A site built largely from loops poses an awkward chemical problem: a binder must fit aromatic rings and prolines while also accommodating the charged side chains and exposed backbone between them. The target here, a response regulator from Sphaerotilaceae or possibly one domain of it, presents such a surface. All structures and outcomes described below are computed predictions, and none has been measured.

Target sequence: MNTTDAALPVLVVGADRATAELLREWLADSGCAVEEDPSRGSGPGRYALIVVDVPYPRQGKTEPLQRMAHEYPGTPVIALSPTFHPSVEPSGEAARALGVHAVLPKPLHRGTLVAAAHRLLQLPPPPP

Starting binder, a helical miniprotein of 64 residues: SQQRAEMEEHVRRVFGLFRSDVRKGKMTIQEVEEEIVDIASDLGPEDAAIFRELAAPALKRLQQ

In silico complex, binder last:
């Protein structure tokens, strides 16, 4: 059985237990294995996707996001925050300003999260 | 308008978080002011104008 070849490792940073459990549940159908503690070391290709939960991403404290880009070069990053308005385009100017690949508001919606993850993981769009 | 009602709810949620963090000593009023500027910078001009209109009195209430 090639279960390790089928699982896409996703690192979740800064999320509380409820948020991390939601992410684990929602991404499992996409073939993702969520980790909250980095077990694969740093470097490119260690994770297929990183999700960072940051309450105030722009208070001159982009260091956690910059650290992920430094430790995991080339790995797509989604930033979550309650301060992102739902009208903000996930991969638009706000994401570019933070140096991440997408921004998503909290509270999270399953459809929006899974669609962003599939796009960044280069998976087919999820079914409607 | 639905756009304004949605922004009213967003401001209410965000300022609830600000109030909690200020009360806990995790955030200063100056940091709240900086975050308001940052949030507005993510928005298109119409949404930013509504956000700023709603945030000003909410900020005053936070500073009682």
């Amino acid at each position: 059985m090639n279960t390790t070849d089928a699982a896409l490792p996703v690192l979740v940073v800064g999320a509380d237990r409820a948020t991390a459990e939601l992410l684990r549940e929602w991404l499992a159908d996409s073939g993702c294995a969520v980790e909250e503690d980095p077990s694969r070391g740093s470097g490119p290709g260690r994770y297929a996707l990183i999700v960072v939960d940051v309450p105030y991403p722009r208070q001159g404290k982009t260091e956690p996001l910059q650290r992920m880009a430094h430790e995991y070069p080339g790995t797509p990053v989604i930033a979550l925050s309650p301060t992102f308005h739902p009208s903000v385009e996930p991969s638009g100017e706000a994401a570019r300003a933070l140096g991440v690949h997408a921004v998503l508001p909290k509270p999270l919606h399953r459809g929006t999260l899974v669609a962003a993850a599939h796009r960044l993981l280069q998976l087919p769009p999820p079914p409607p | 308008s639905q756009q304004r009602a949605e922004m009213e709810e967003h401001v209410r949620r965000v300022f609830g978080l600000f109030r909690s963090d200020v009360r806990k000593g995790k955030m200063t009023i100056q940091e709240v002011e900086e975050e308001i500027v940052d949030i507005a910078s993510d928005l298109g001009p119409e949404d930013a104008a509504i956000f700023r209109e709603l945030a000003a009195p909410a900020l005053k209430r936070l500073q009682q």

Each round is compared with the parent sequence, meaning the best design up to that point. Target residues are identified as such, and all other residues belong to the binder.

Round 1 introduces E6Y/H10W in helix 1, where E6 grazes target H85 and H10 rests against target T83 and H85. Predicted binding is greatly reduced. W10 contacts target F84, H85 and P86 and hydrogen-bonds to the backbone of target P82, while Y6 finds no lasting partner. The indole no longer lies against target T83 and may be too large to sit as histidine does, although Y6 could share the blame.

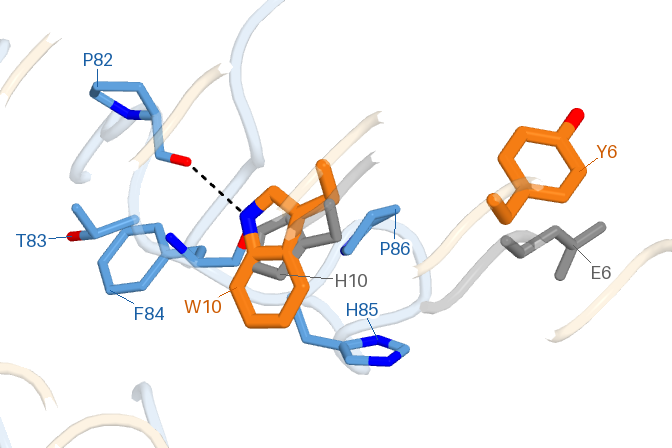
H10W and E6Y beside target P82 through P86, with old side chains in gray, new ones in orange and target residues in blue. These views use one predicted model apiece and draw its polar contacts as dashes; the text follows the consensus of the predictions, so the two can differ.

Round 2 pairs F18I/I39L. F18, in helix 1, lies against target Y56, and I39, in helix 2, against target T83. The variant is a much poorer predicted binder. Both replacements keep their partners, V14 reaches target T83, and the L17 backbone hydrogen-bonds to target Y56, so the contacts do not explain the loss.

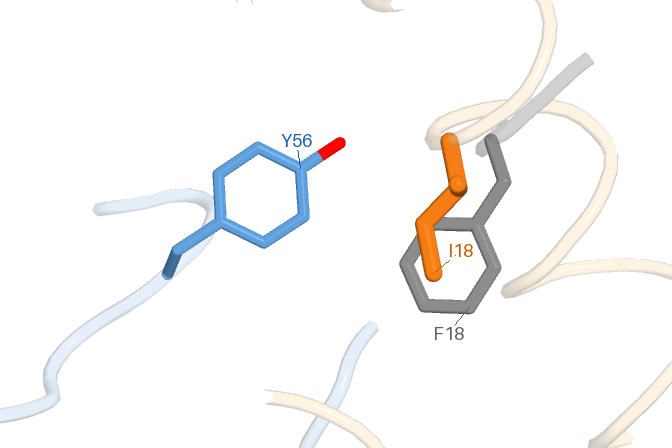
F18I next to target Y56.

In round 3, I39T/D47F changes the isoleucine that meets target T83 and a helix 3 aspartate at the fringe of target S87. Predicted binding is reduced. F47 settles against target H85 and S87, and V14 and E35 engage target T83, but T39 hardly reaches it. Losing nonpolar bulk at position 39 may outweigh the added contacts.

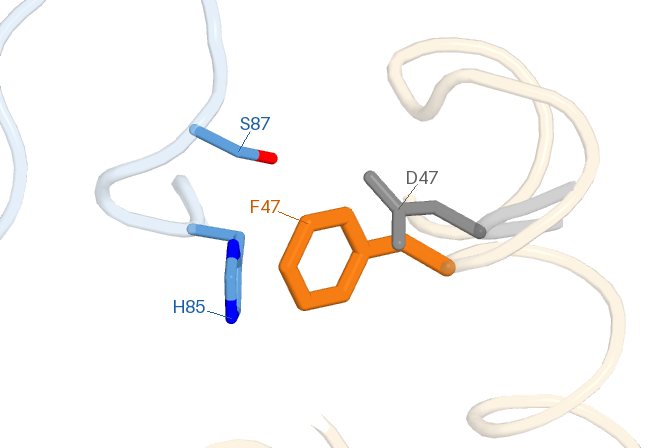
D47F with target H85 and S87.

Round 4 makes E35S/D38E in helix 2, where E35 contacts target Y56 and Q59 and D38 contacts target R58. The pair is predicted to destabilize the complex. S35 hydrogen-bonds to target Q59, and E38 lies along target R58 and Q59, bonding to the latter's backbone. Further polar contacts appear nearby, but serine no longer covers target Y56, which is one possible cost.

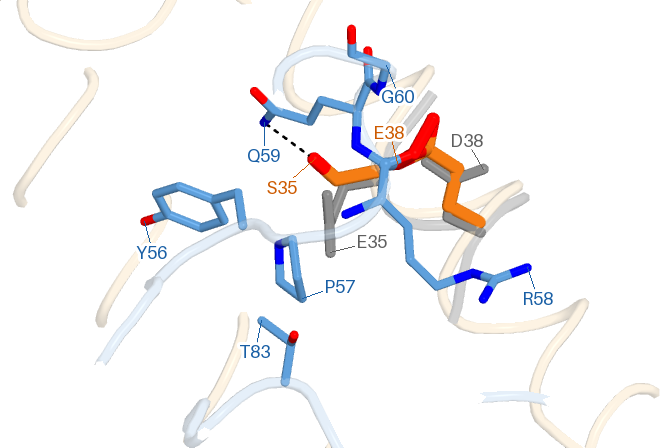
D38E and E35S with target Y56 through G60 and T83.

Round 5 combines F18W/S41L, altering a ring that meets target Y56 and a serine that only brushes target R58. Predicted binding is sharply reduced. W18 makes just glancing contact with target Y56 and T83, and L41 has no persistent partner. The larger ring may fit poorly in the space that phenylalanine occupies.

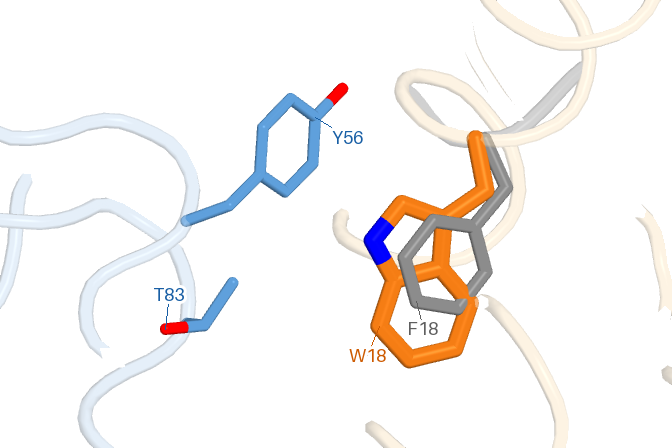
F18W near target Y56 and T83.

In round 6, E35Q/D38E replaces the glutamate beside target Y56 and Q59 and the aspartate beside target R58. The result is a poorer predicted binder. Q35 retains target Y56 but not Q59, and E38 forms a salt bridge with target R58. D38E is shared with round 4, which suggests, without isolating it, that the longer acid is unfavorable despite its complementary charge.

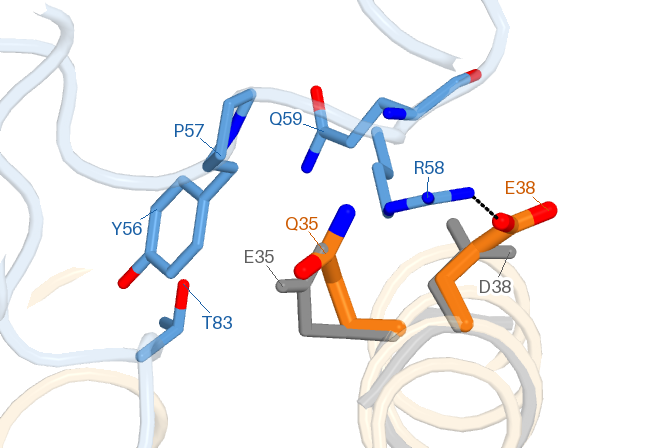
E35Q and D38E with target Y56 through Q59 and T83.

Round 7 tests H10I/D47Y. In the parent sequence, H10 sits on target T83 and H85, while D47 skims target S87. Predicted binding is greatly reduced. The binder cannot be placed reliably on the target, so no new contacts can be assigned. A branched aliphatic side chain may substitute poorly for the flat ring at position 10, but either mutation could be responsible.

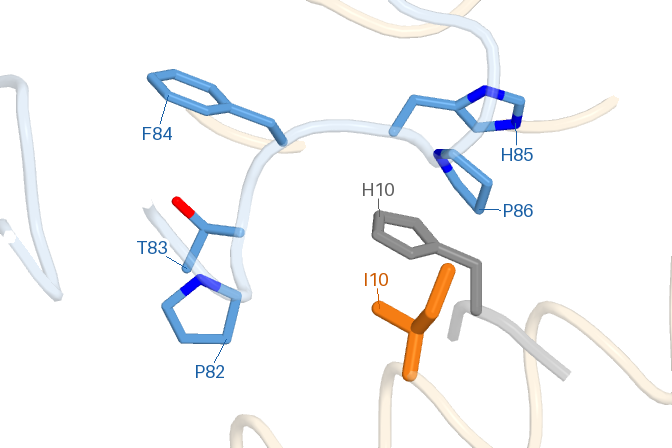
H10I with target P82 through P86.

Round 8 applies E35G/D42S. E35 touches target Y56 and Q59, and D42 forms a salt bridge with target R58 while contacting target A94. These mutations are predicted to destabilize the complex severely. Again the bound arrangement is uncertain. Plausible causes include removing acids near the target arginine and placing flexible glycine within a helix.

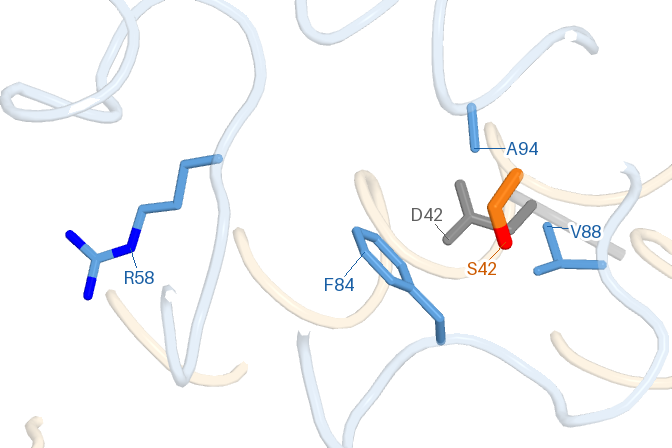
D42S with target R58, F84, V88 and A94.

In round 9, F18L/M27P alters neighbors of target Y56 in helix 1 and the following loop. This is a far poorer predicted binder. L18 still meets the tyrosine, but P27 scarcely does, and new contacts from V14 and E35 to target T83 do not compensate. The tyrosine is probably less well enclosed, and proline may also constrain the loop.

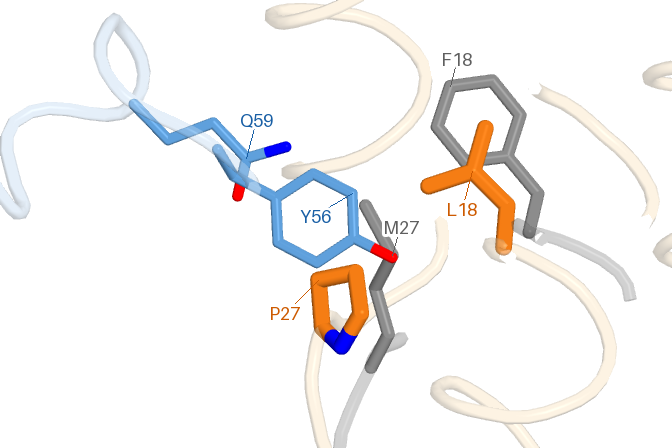
M27P and F18L beside target Y56 and Q59.

Round 10 brings E31D/D42W to helix 2. E31 has only marginal contact with target Q59, whereas D42 pairs with target R58 and touches target A94. Predicted binding is improved, and both mutations enter the parent sequence. W42 spreads across target P57, F84, A94 and L98, while D31 now supplies a salt bridge to target R58. Elsewhere, V14, L17 and E34 gain contacts, and R13 draws away from target P107. Covering a hydrophobic patch while keeping an acid near the arginine is a likely explanation, though the two contributions cannot be separated.

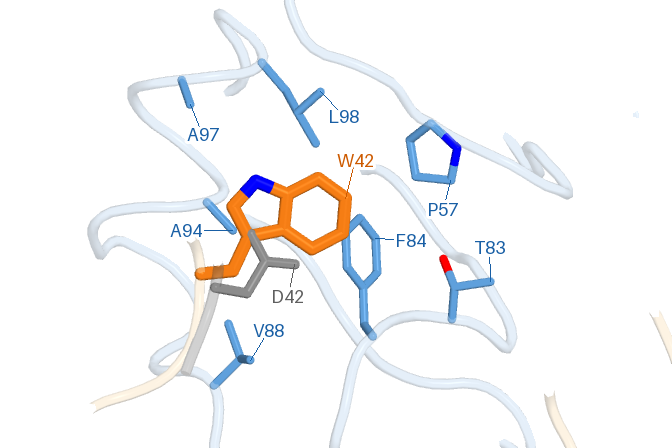
D42W among target P57, F84, V88, A94, A97 and L98.

Round 11 adds M7L/H10N to the new parent sequence, in which M7 contacts target H85 and H10 contacts target T83 and H85. Predicted binding is strongly reduced. L7 and N10 both touch target H85, but position 10 loses target T83, and hydrogen bonds from L17 to target Y56 and from D38 to target Q59 disappear. Asparagine may offer too little surface to seat helix 1.

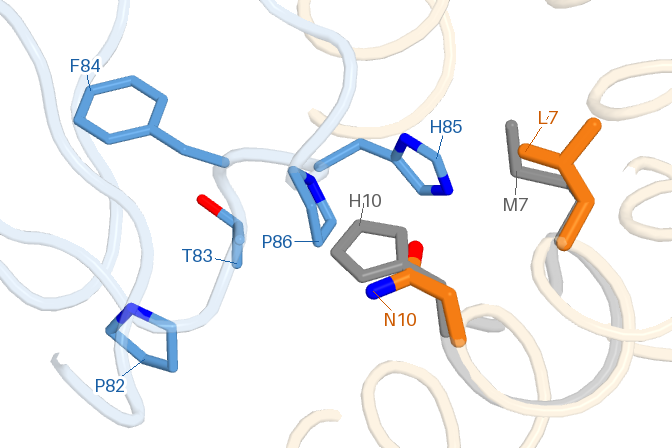
H10N and M7L alongside target P82 through P86.

In round 12, the mutations are L17T/D21V. L17 rests on target P82 and hydrogen-bonds through its backbone to target Y56, which D21 also touches and hydrogen-bonds. The variant is a much poorer predicted binder. T17 keeps target P82, but V21 has no regular partner, the hydrogen bonds are gone, and F18 loses target Y56. Disruption of the tyrosine's polar and nonpolar surroundings probably accounts for the result.

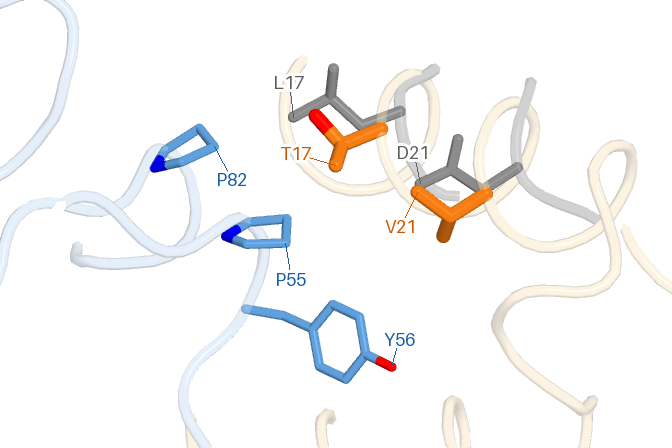
L17T and D21V with target P55, Y56 and P82.

Round 13 examines M7L/F18S, at residues contacting target H85 and Y56, respectively. The pair is predicted to destabilize the complex. L7 preserves its contact, whereas S18 hardly reaches the tyrosine, and D38, I39 and W42 each lose some packing. Removing the phenyl ring may leave a gap that also unsettles helix 2.

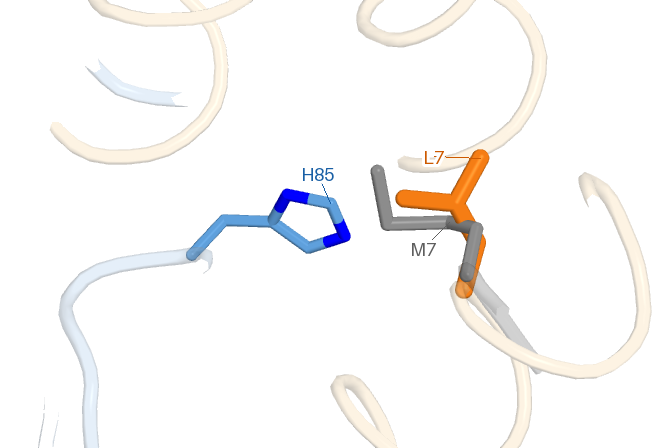
M7L beside target H85.

Round 14 introduces R13Q/D38F. R13 lies at the edge of target P107, and D38 contacts target R58 and hydrogen-bonds to the backbone of target Q59. Predicted binding is greatly reduced. Q13 remains peripheral, while F38 reaches target P57, R58, Q59, A97 and L98. However, E34 loses its salt bridge to target R58 and W42 loses target L98, suggesting that the new ring competes with its neighbors.

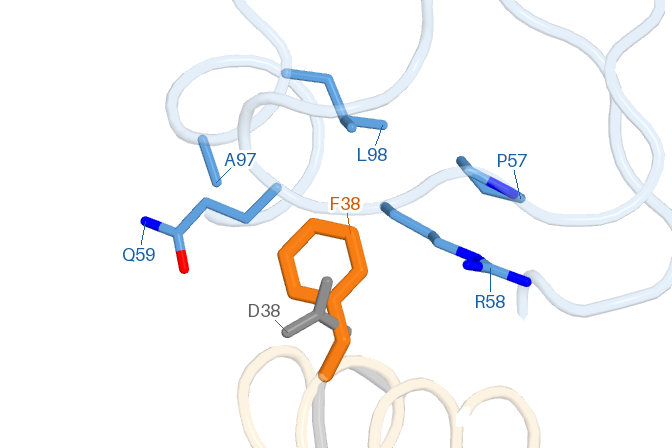
D38F among target P57, R58, Q59, A97 and L98.

In round 15, M27V/W42F changes the methionine on target Y56 and the tryptophan on target P57, F84, A94 and L98. Predicted binding is essentially unchanged, and the parent sequence is retained. V27 still meets the tyrosine, and F42 covers the same patch apart from target P57. Both positions appear to tolerate a smaller hydrophobic side chain.

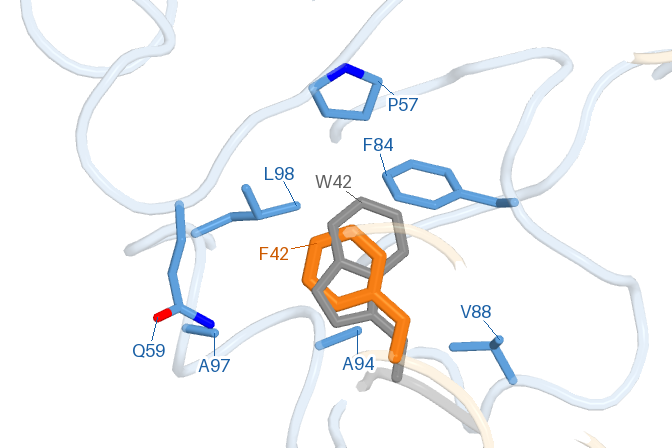
W42F with target P57, F84, V88, A94 and L98.

Round 16 makes H10E/E33K. H10 lies on target T83 and H85, while E33 has no consistent contact with the target. The mutations are predicted to destabilize the complex markedly. E10 retains only target H85, K33 stays out of the interface, V14 loses target T83, and D47 loses its hydrogen bond to target S87. A carboxylate at position 10 is the likelier cause, although an indirect effect of K33 is possible.

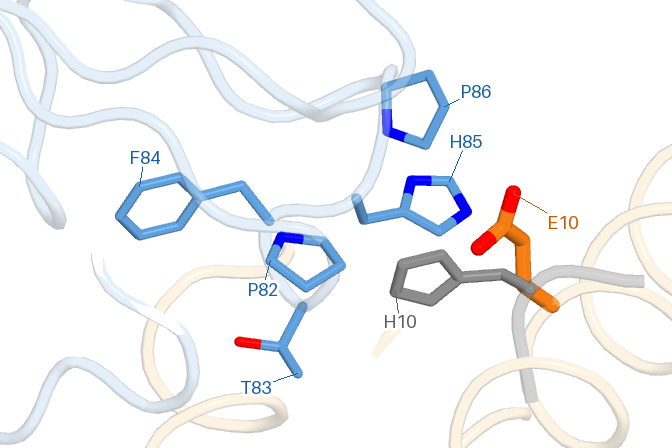
H10E near target P82 through P86.

Round 17 combines H10F/E35Q, replacing the histidine against target T83 and H85 and the glutamate against target Y56. The variant is a better predicted binder and becomes the parent sequence. F10 keeps the histidine's partners and adds target F84. Q35 lies against target Y56 and R58 and hydrogen-bonds to the backbone of target Y56 and P57.

Phenylalanine plausibly extends the packing without giving up target T83, as tryptophan does, and an amide can donate hydrogen bonds to backbone carbonyls where a carboxylate cannot. Neither mutation is tested alone, and E35Q accompanies a loss in round 6, so any benefit from it may depend on its neighbors.

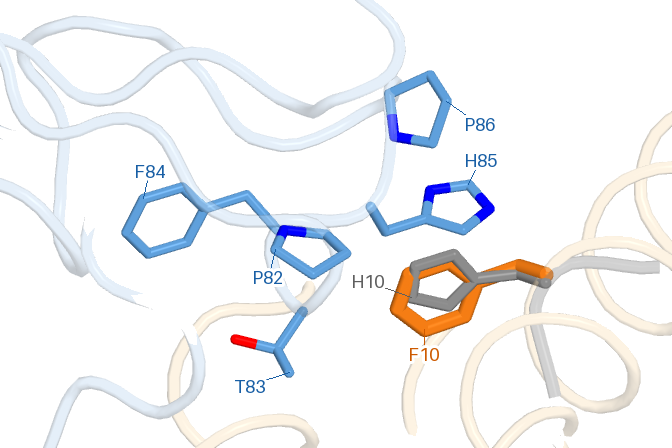
H10F beside target P82 through P86.

Round 18 tests L17M/E34Q. L17 touches target P82 and bonds through its backbone to target Y56, and E34 forms a salt bridge with target R58. Predicted binding is about the same, and neither mutation is kept. M17 preserves the leucine's interactions and also leans on target Y56, while Q34 stays against target R58 without the charge pairing. The effects may be small or may offset each other.

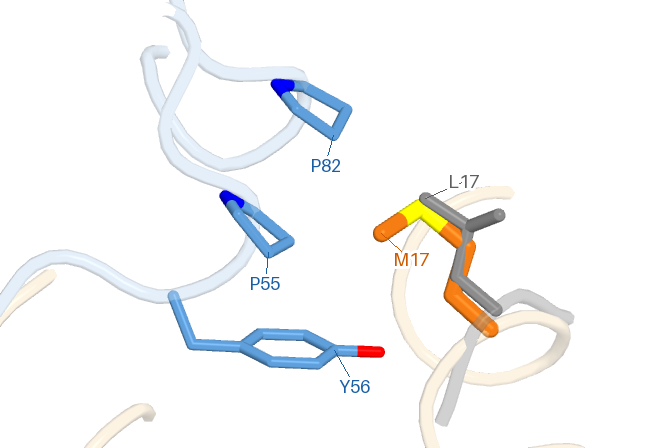
L17M with target P55, Y56 and P82.

In round 19, E6L/W42V alters the glutamate bordering target H85 and the tryptophan covering target P57, F84, A94 and L98. Predicted binding shows little change, so the parent sequence stands. L6 remains marginal, V42 contacts target E93 and A94, and D38 and S41 engage target Q59. These added contacts may make up for the smaller side chain, and a large aromatic at position 42 appears dispensable in this setting.

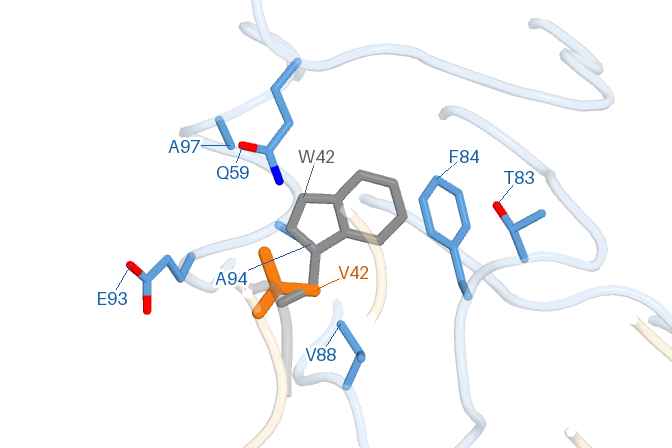
W42V among target Q59, F84, V88, E93, A94 and A97.

The best design overall is that of round 17, carrying H10F/E31D/E35Q/D42W. It is a far better predicted binder than the starting sequence, and its interface is modelled with confidence.

Final sequence: SQQRAEMEEFVRRVFGLFRSDVRKGKMTIQDVEEQIVDIASWLGPEDAAIFRELAAPALKRLQQ

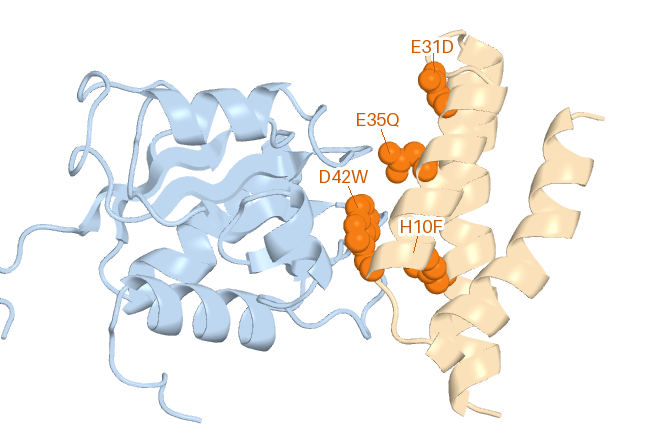
The whole final complex, with the target in pale blue, the binder in pale orange and the side chains that differ from the start as orange spheres.

Because mutations come in pairs, preferences at single positions remain inferences. Along target P82 through H85, the predictions favor a medium-sized ring at position 10, with phenylalanine in the best design, supported by nonpolar M7, V14, L17, I39 and L43. At the edge of this stretch, D47 hydrogen-bonds to target S87. Around target Y56, they favor phenylalanine at 18, a hydrogen-bonding aspartate at 21, methionine or valine at 27, and a glutamine at 35 that reaches the target backbone. Position 42 suits a hydrophobic side chain facing target A94 and its neighbors, with latitude in size. Target R58 is paired with an acid from helix 2, E34 in the final design, although that particular salt bridge appears replaceable.

The predictions argue against tryptophan, isoleucine, asparagine or glutamate at 10, any of the tested replacements for F18 or I39, glutamate or phenylalanine at 38, and serine or glycine at 35. They also disfavor proline at 27 and the removal of hydrogen bonds to target Y56. Extra contacts alone do not ensure better predicted binding, and the favored designs add theirs while keeping target Y56 enclosed and target T83 and H85 covered.